Designing a nanobody against a Hepatospora eriocheir protein

A proline sits where a loop runs into a helix rich in leucine and isoleucine, its ring offering a binder a rigid, nonpolar surface. It belongs to our target, a possible tRNA binding domain-containing protein from Hepatospora eriocheir.

Target sequence: MSFDDICKQNLYKFINQCGLCYRTLPISLIITFIYTCNQKLDCNEVLTSKEIEDMNLVIKGDTDLNNFLYLIPKVTRICFYNIYDGHLNVIEQAFLAGVGLQMKSINEVAKEINYSSMGTIRLFQEIFKKTLKK

Starting nanobody: QVQLQESGGGLVQAGGSLRLSCAASGRTISTYDVAWFRQTPGKEREFVAAILASGGSTLYADSVKGRLTISRGNAKNTVSLQMNVLKPDDTAVYYCAAMRLSNGRLDQYWGQGTQVTVSS

All structures and binding changes described here are predictions of a computational model, not observations. Residues are numbered sequentially along each chain, without an antibody numbering scheme. Each variant is made from the parent sequence, meaning the best design up to that point, and every replacement is in the binder.

At the start, binder D33 in CDR1 and L52 in CDR2 rest against that proline, target P26. In CDR3, M99 lies along target S28, L29 and T32, while L101 reaches target V90 and I113. The framework takes part too: F37 and F47 meet target L29, and W110 covers target T32 and T36.

The first variant combines A35V, L52V, L101F and L106K, and predicted binding is much weaker. The model cannot place this binder reliably, so there are no new contacts to read. In the parent, L106 lies against target S28 and I31, and a lysine there may bring a charge onto a largely nonpolar surface. With four replacements at once, however, none can be singled out.

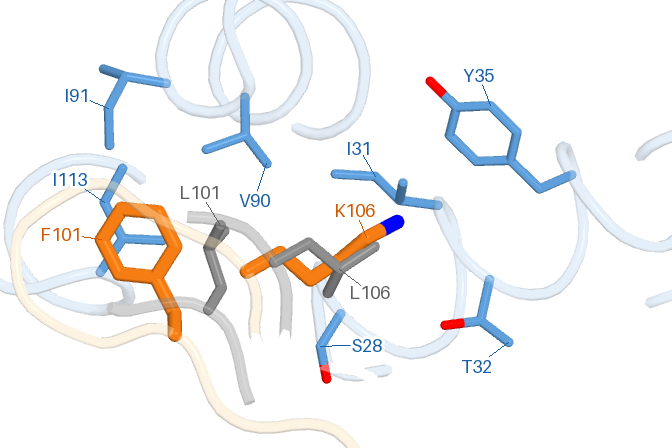
L101F and L106K, laid onto the parent's pose near target S28, I31, V90 and I113, with old side chains in gray, new ones in orange and target residues in blue. Dashes in these pictures mark polar contacts in a single prediction; only those that persist from model to model count as bonds in the text.

With D33H and N103G, the modelled interface improves, and this variant becomes the parent sequence. H33 keeps the contact with target P26 but gives up the aspartate's hydrogen bond to target S28. N103 has no consistent partner, whereas G103 forms a backbone-to-backbone hydrogen bond with target I113, and binder S102 gains a hydrogen bond to target N114. Glycine's flexibility may let CDR3 settle closer, though either replacement could account for the gain.

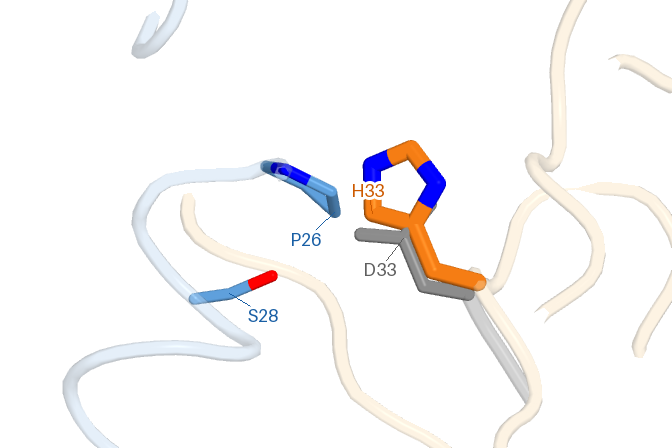
D33H beside target P26 and S28.

For H33N, M99F, S102K and Q108T, the predicted effect is strongly negative. No dependable complex emerges. All four positions engage the target in the parent, with S102 and Q108 hydrogen bonding to target N114 and T32, respectively. Those bonds are put at risk, and a rigid phenylalanine may fit the target helix less easily than a flexible methionine.

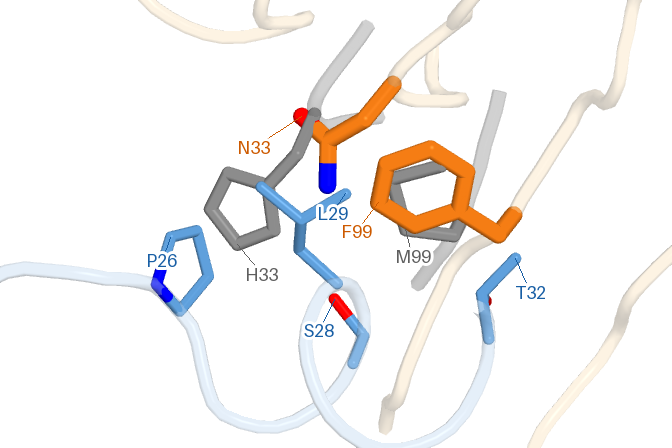
M99F and H33N with target P26, S28, L29 and T32.

The variant carrying L52Y, L101Y, G104Y and Q108L is far inferior by the score, and its binding geometry is uncertain. Three tyrosines add considerable bulk where the parent approaches target P26, V90 and I113, so crowding is plausible. Leucine at 108 also lacks a side-chain group that could hydrogen bond to target T32.

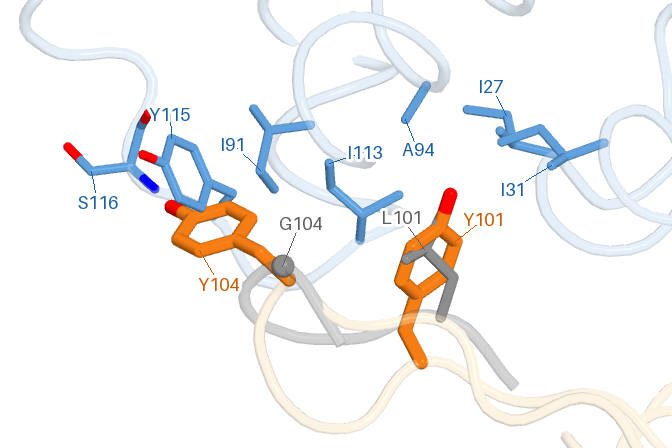
L101Y and G104Y, laid onto the parent's pose among target I27, I31, I91, A94 and I113.

Pairing L59I with L101F makes predicted binding stronger, and both replacements are carried forward. I59 touches target L25, just as leucine does. The larger structural change is at 101: leucine contacts target S28, V90 and I113, while phenylalanine keeps these and adds I27, I31 and A94. The ring appears to fill a hydrophobic pocket between helices more completely, the likelier source of the gain, although it is not tested alone.

Elsewhere, binder F37 gains contact with target T32 and T36, and binder F47 with target F33. The hydrogen bonds from binder F47, S102 and G103 disappear, so a design can advance while trading polar contacts for packing.

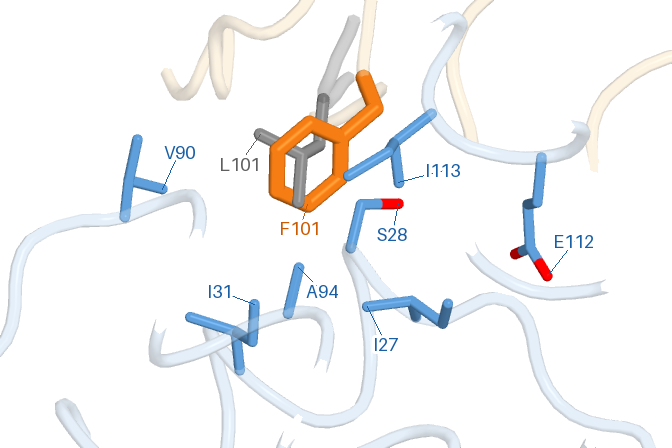
L101F surrounded by target I27, S28, I31, V90, A94 and I113.

H33I and I59T come next, and the modelled interface deteriorates sharply. The binder no longer finds a well-defined position. Isoleucine removes the ring that lies against target P26, and threonine offers target L25 a smaller, more polar partner. Either could loosen the hold on this target loop.

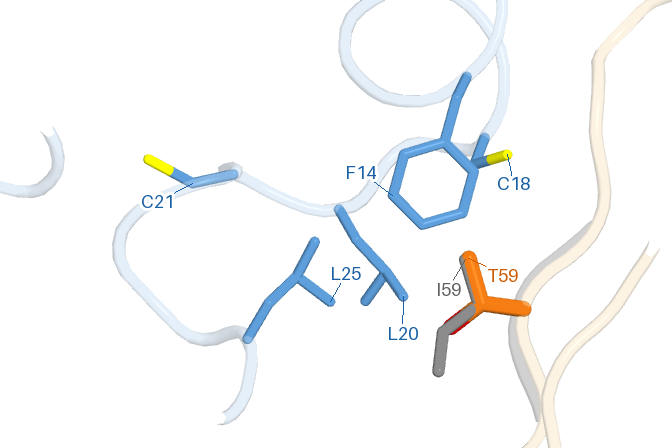
I59T near target F14, C18, L20, C21 and L25.

Predicted binding is much weaker with F101S and G104P, and the model settles on no clear arrangement. Serine is far too small to fill the space that F101 occupies. In the current parent, G104 makes a backbone hydrogen bond with target I113, and proline, which restricts the backbone and has no amide hydrogen, may be incompatible with that geometry.

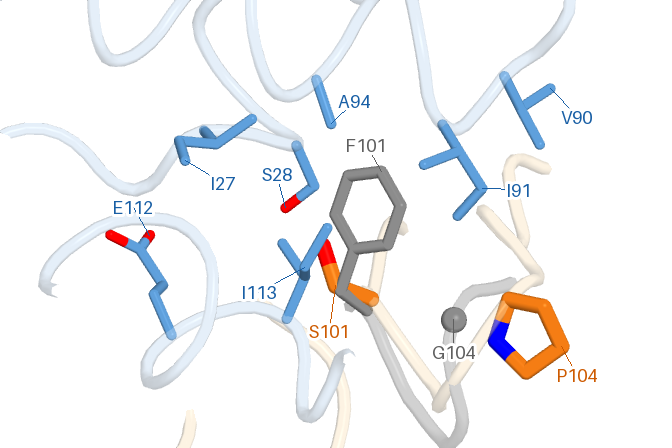
F101S and G104P with target I27, V90, I91, A94 and I113.

The combination of M99Y and F101L has a large negative predicted effect. Returning to leucine gives up target I27, I31 and A94, while Y99 keeps target L29 and T32 but loses S28. Binder F37 also leaves target T32 and T36, and binder Q108 loses its hydrogen bond to T32. One reading is that tyrosine props the binder away from the helix while the pocket is underfilled.

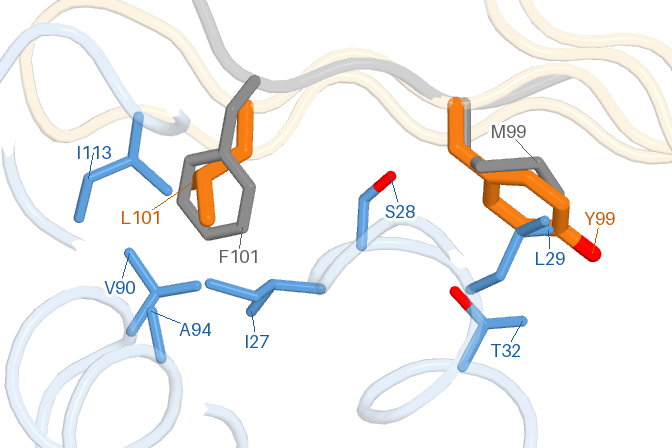
F101L and M99Y against target I27, S28, L29, T32, V90 and I113.

Together, M99T, F101L, G104F and Q108Y leave predicted binding about the same, so the parent sequence stays. L101 reaches only target V90 and I113, but the small T99 hydrogen bonds to target T32 and the backbone of S28. F104 exchanges the backbone bond with target I113 for contact with I91, and Y108 lies against target T32 and Y35 instead of hydrogen bonding. The whole binder shifts, bringing its A35 and F37 onto target L29. These new contacts seem to offset the losses.

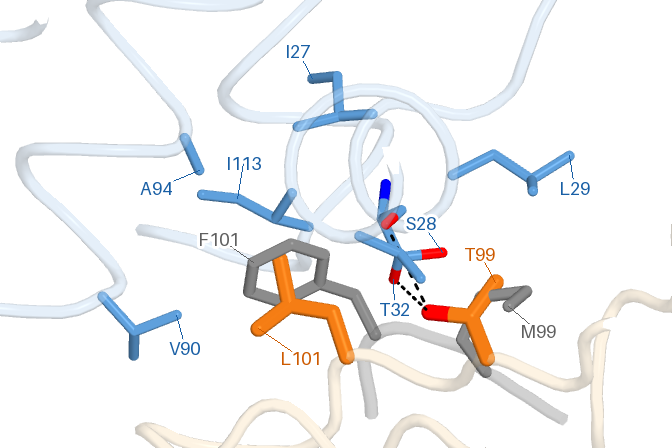
F101L and M99T with target S28, L29, T32, V90 and I113.

A variant with L52Y, R100Y, F101W and G104A is markedly inferior by the score. W101 keeps most of the pocket but misses target I27, and A104 touches target I91 without the backbone bond to I113. Y52 adds a hydrogen bond to the backbone of target T24, while Y100 finds no lasting partner. Tryptophan may be oversized here, but this mix of gains and losses does not explain so large a drop.

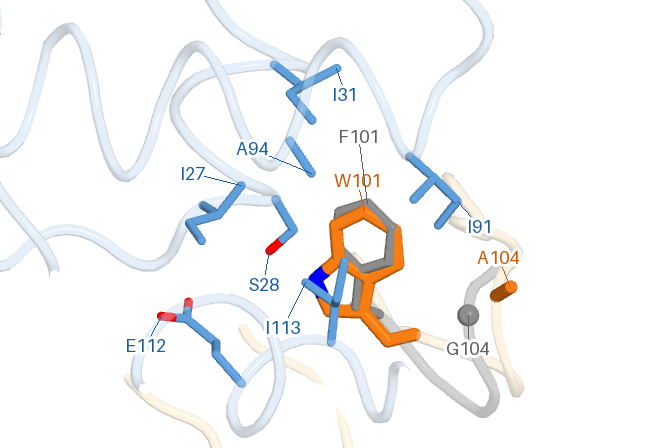
F101W and G104A among target I27, I31, I91, A94 and I113.

After I59L and F101E, the modelled interface deteriorates greatly. L59 only grazes target L25. E101 hydrogen bonds to target S28 and the backbone of I27, but loses I31, V90 and A94 and sits close to the negative charge of target E112. The new bonds probably cannot repay the cost of burying a carboxylate near a like charge.

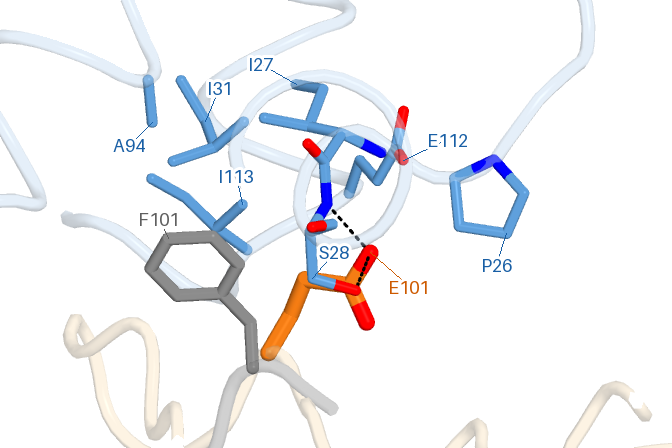
F101E near target I27, S28, E112 and I113.

The predicted effect of R100V with L106I is negative. Position 100 has only marginal contact with target S28, before and after. I106 adds target I31 to the leucine's S28 and V90, but binder F101 loses target S28 and I31 while gaining I91. This suggests that a contact won by one side chain can displace its neighbour.

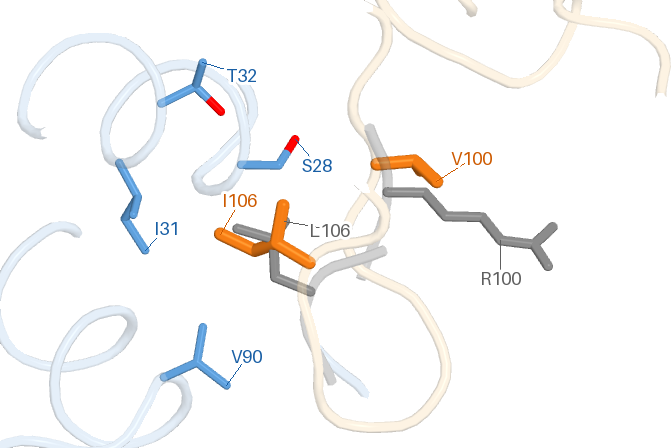
L106I and R100V beside target S28, I31, T32 and V90.

Introducing R100Q, F101H, G104K and L106I makes predicted binding far weaker. The resulting placement is too uncertain to interpret. Histidine retains a ring at 101, but a smaller, more polar one that may suit target I27, I31 and V90 poorly. Losing the glycine at 104 could also reshape the binder loop.

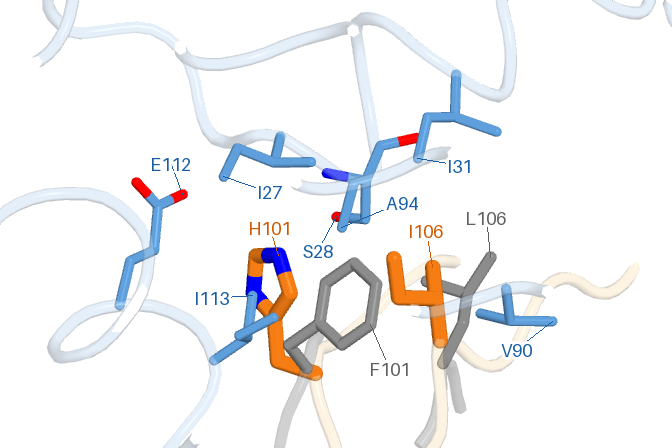
F101H and L106I with target I27, S28, I31, V90 and I113.

H33R together with M99W gives a design that is much inferior by the score and has no reliable docking. The parent's H33 and M99 already lie directly against the target, at P26 and the adjoining helix, so there may be no room for larger side chains.

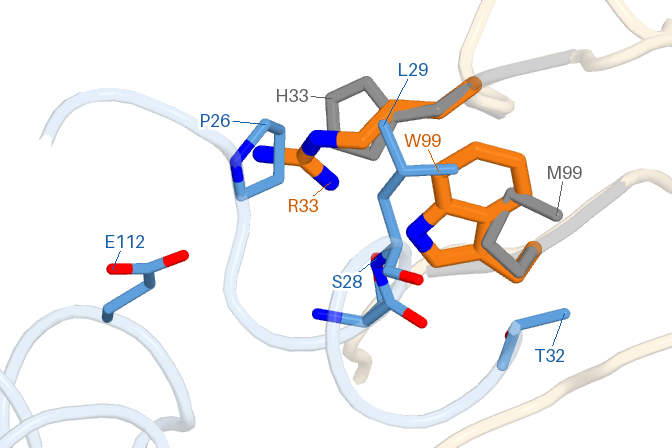
M99W and H33R, laid onto the parent's pose by target P26, S28, L29 and T32.

For A50M and F101Y, the predicted effect is heavily negative, and the complex is again poorly defined. The small A50 already touches target L29, so methionine may collide with it. Tyrosine adds just a hydroxyl to F101, but that group could be costly in a nonpolar pocket. This variant cannot separate the two explanations.

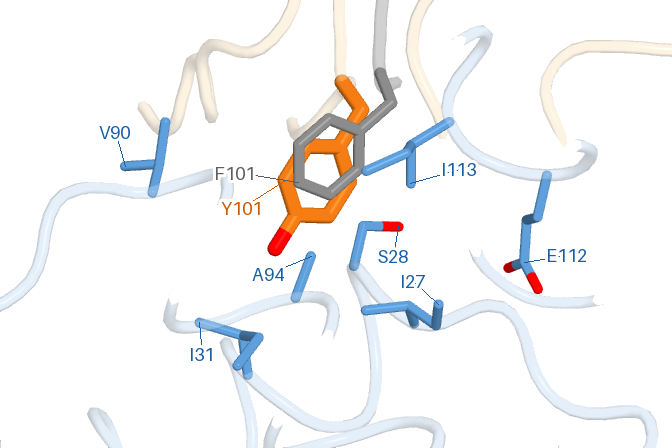
F101Y among target I27, I31, V90, A94 and I113.

With S57Q, I59L, G103S and Q108R, predicted binding is stronger, and all four enter the parent sequence. R108 keeps the hydrogen bond to target T32 and also lies against that residue, as a long chain with a polar tip can. Q57 brushes target C21, where serine has no regular contact. L59 stays on target L25, and S103, like glycine, only skims target I113 and N114. The added packing at 108 may help, but the contacts change little and identify no single cause.

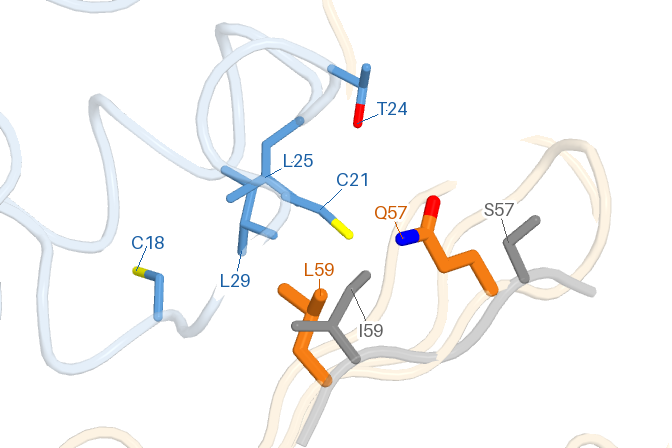
I59L and S57Q near target C18, C21, T24, L25 and L29.

The modelled interface deteriorates with L59N and L106F. N59 makes only glancing contact with target C18, C21 and L25, where leucine rests on L25. F106 adds target I31, but binder F37 loses target C37. A polar amide is plausibly a poor partner for target L25, though the larger ring at 106 may contribute as well.

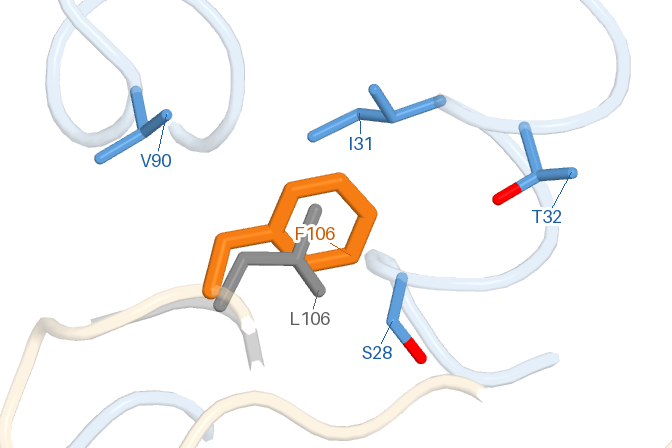
L106F beside target S28, I31, T32 and V90.

The best design overall carries D33H, S57Q, L101F, N103S and Q108R, with position 59 back at its original leucine. It is far superior to the start by the score, and its interface is predicted with confidence.

Final nanobody: QVQLQESGGGLVQAGGSLRLSCAASGRTISTYHVAWFRQTPGKEREFVAAILASGGQTLYADSVKGRLTISRGNAKNTVSLQMNVLKPDDTAVYYCAAMRFSSGRLDRYWGQGTQVTVSS

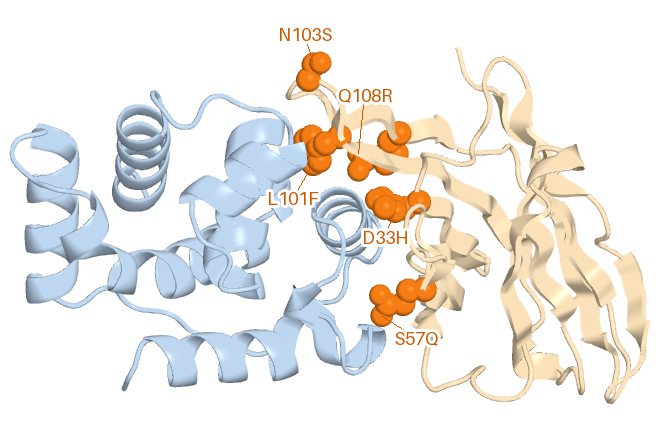
The whole final complex, with the target in pale blue, the binder in pale orange and the side chains that differ from the start as orange spheres.

The predictions favor a largely hydrophobic interface centred on phenylalanine at binder position 101, in the pocket formed by target I27, S28, I31, V90, A94 and I113. Leucine fills it less fully and keeps pace only alongside other changes. Serine, histidine, glutamate, tyrosine and tryptophan all occur in designs with much weaker predicted binding, though always with other replacements. Nearby, the favored residues are leucine at 106 and glycine at 104, whose backbone bonds to target I113.

Along the target helix, the predictions favor methionine at binder 99, with threonine tolerated in one combination, and a long hydrogen-bonding side chain such as arginine at 108 facing target T32. Binder H33 and L52 cover target P26, binder A50 meets target L29, and leucine or isoleucine at 59 suits target L25. Framework residues F37, E44, R45, F47 and W110 extend the interface between target T32 and Q39. On this evidence, the things to avoid are aromatic bulk at 99, polar side chains at 59, and charge or polarity at 101.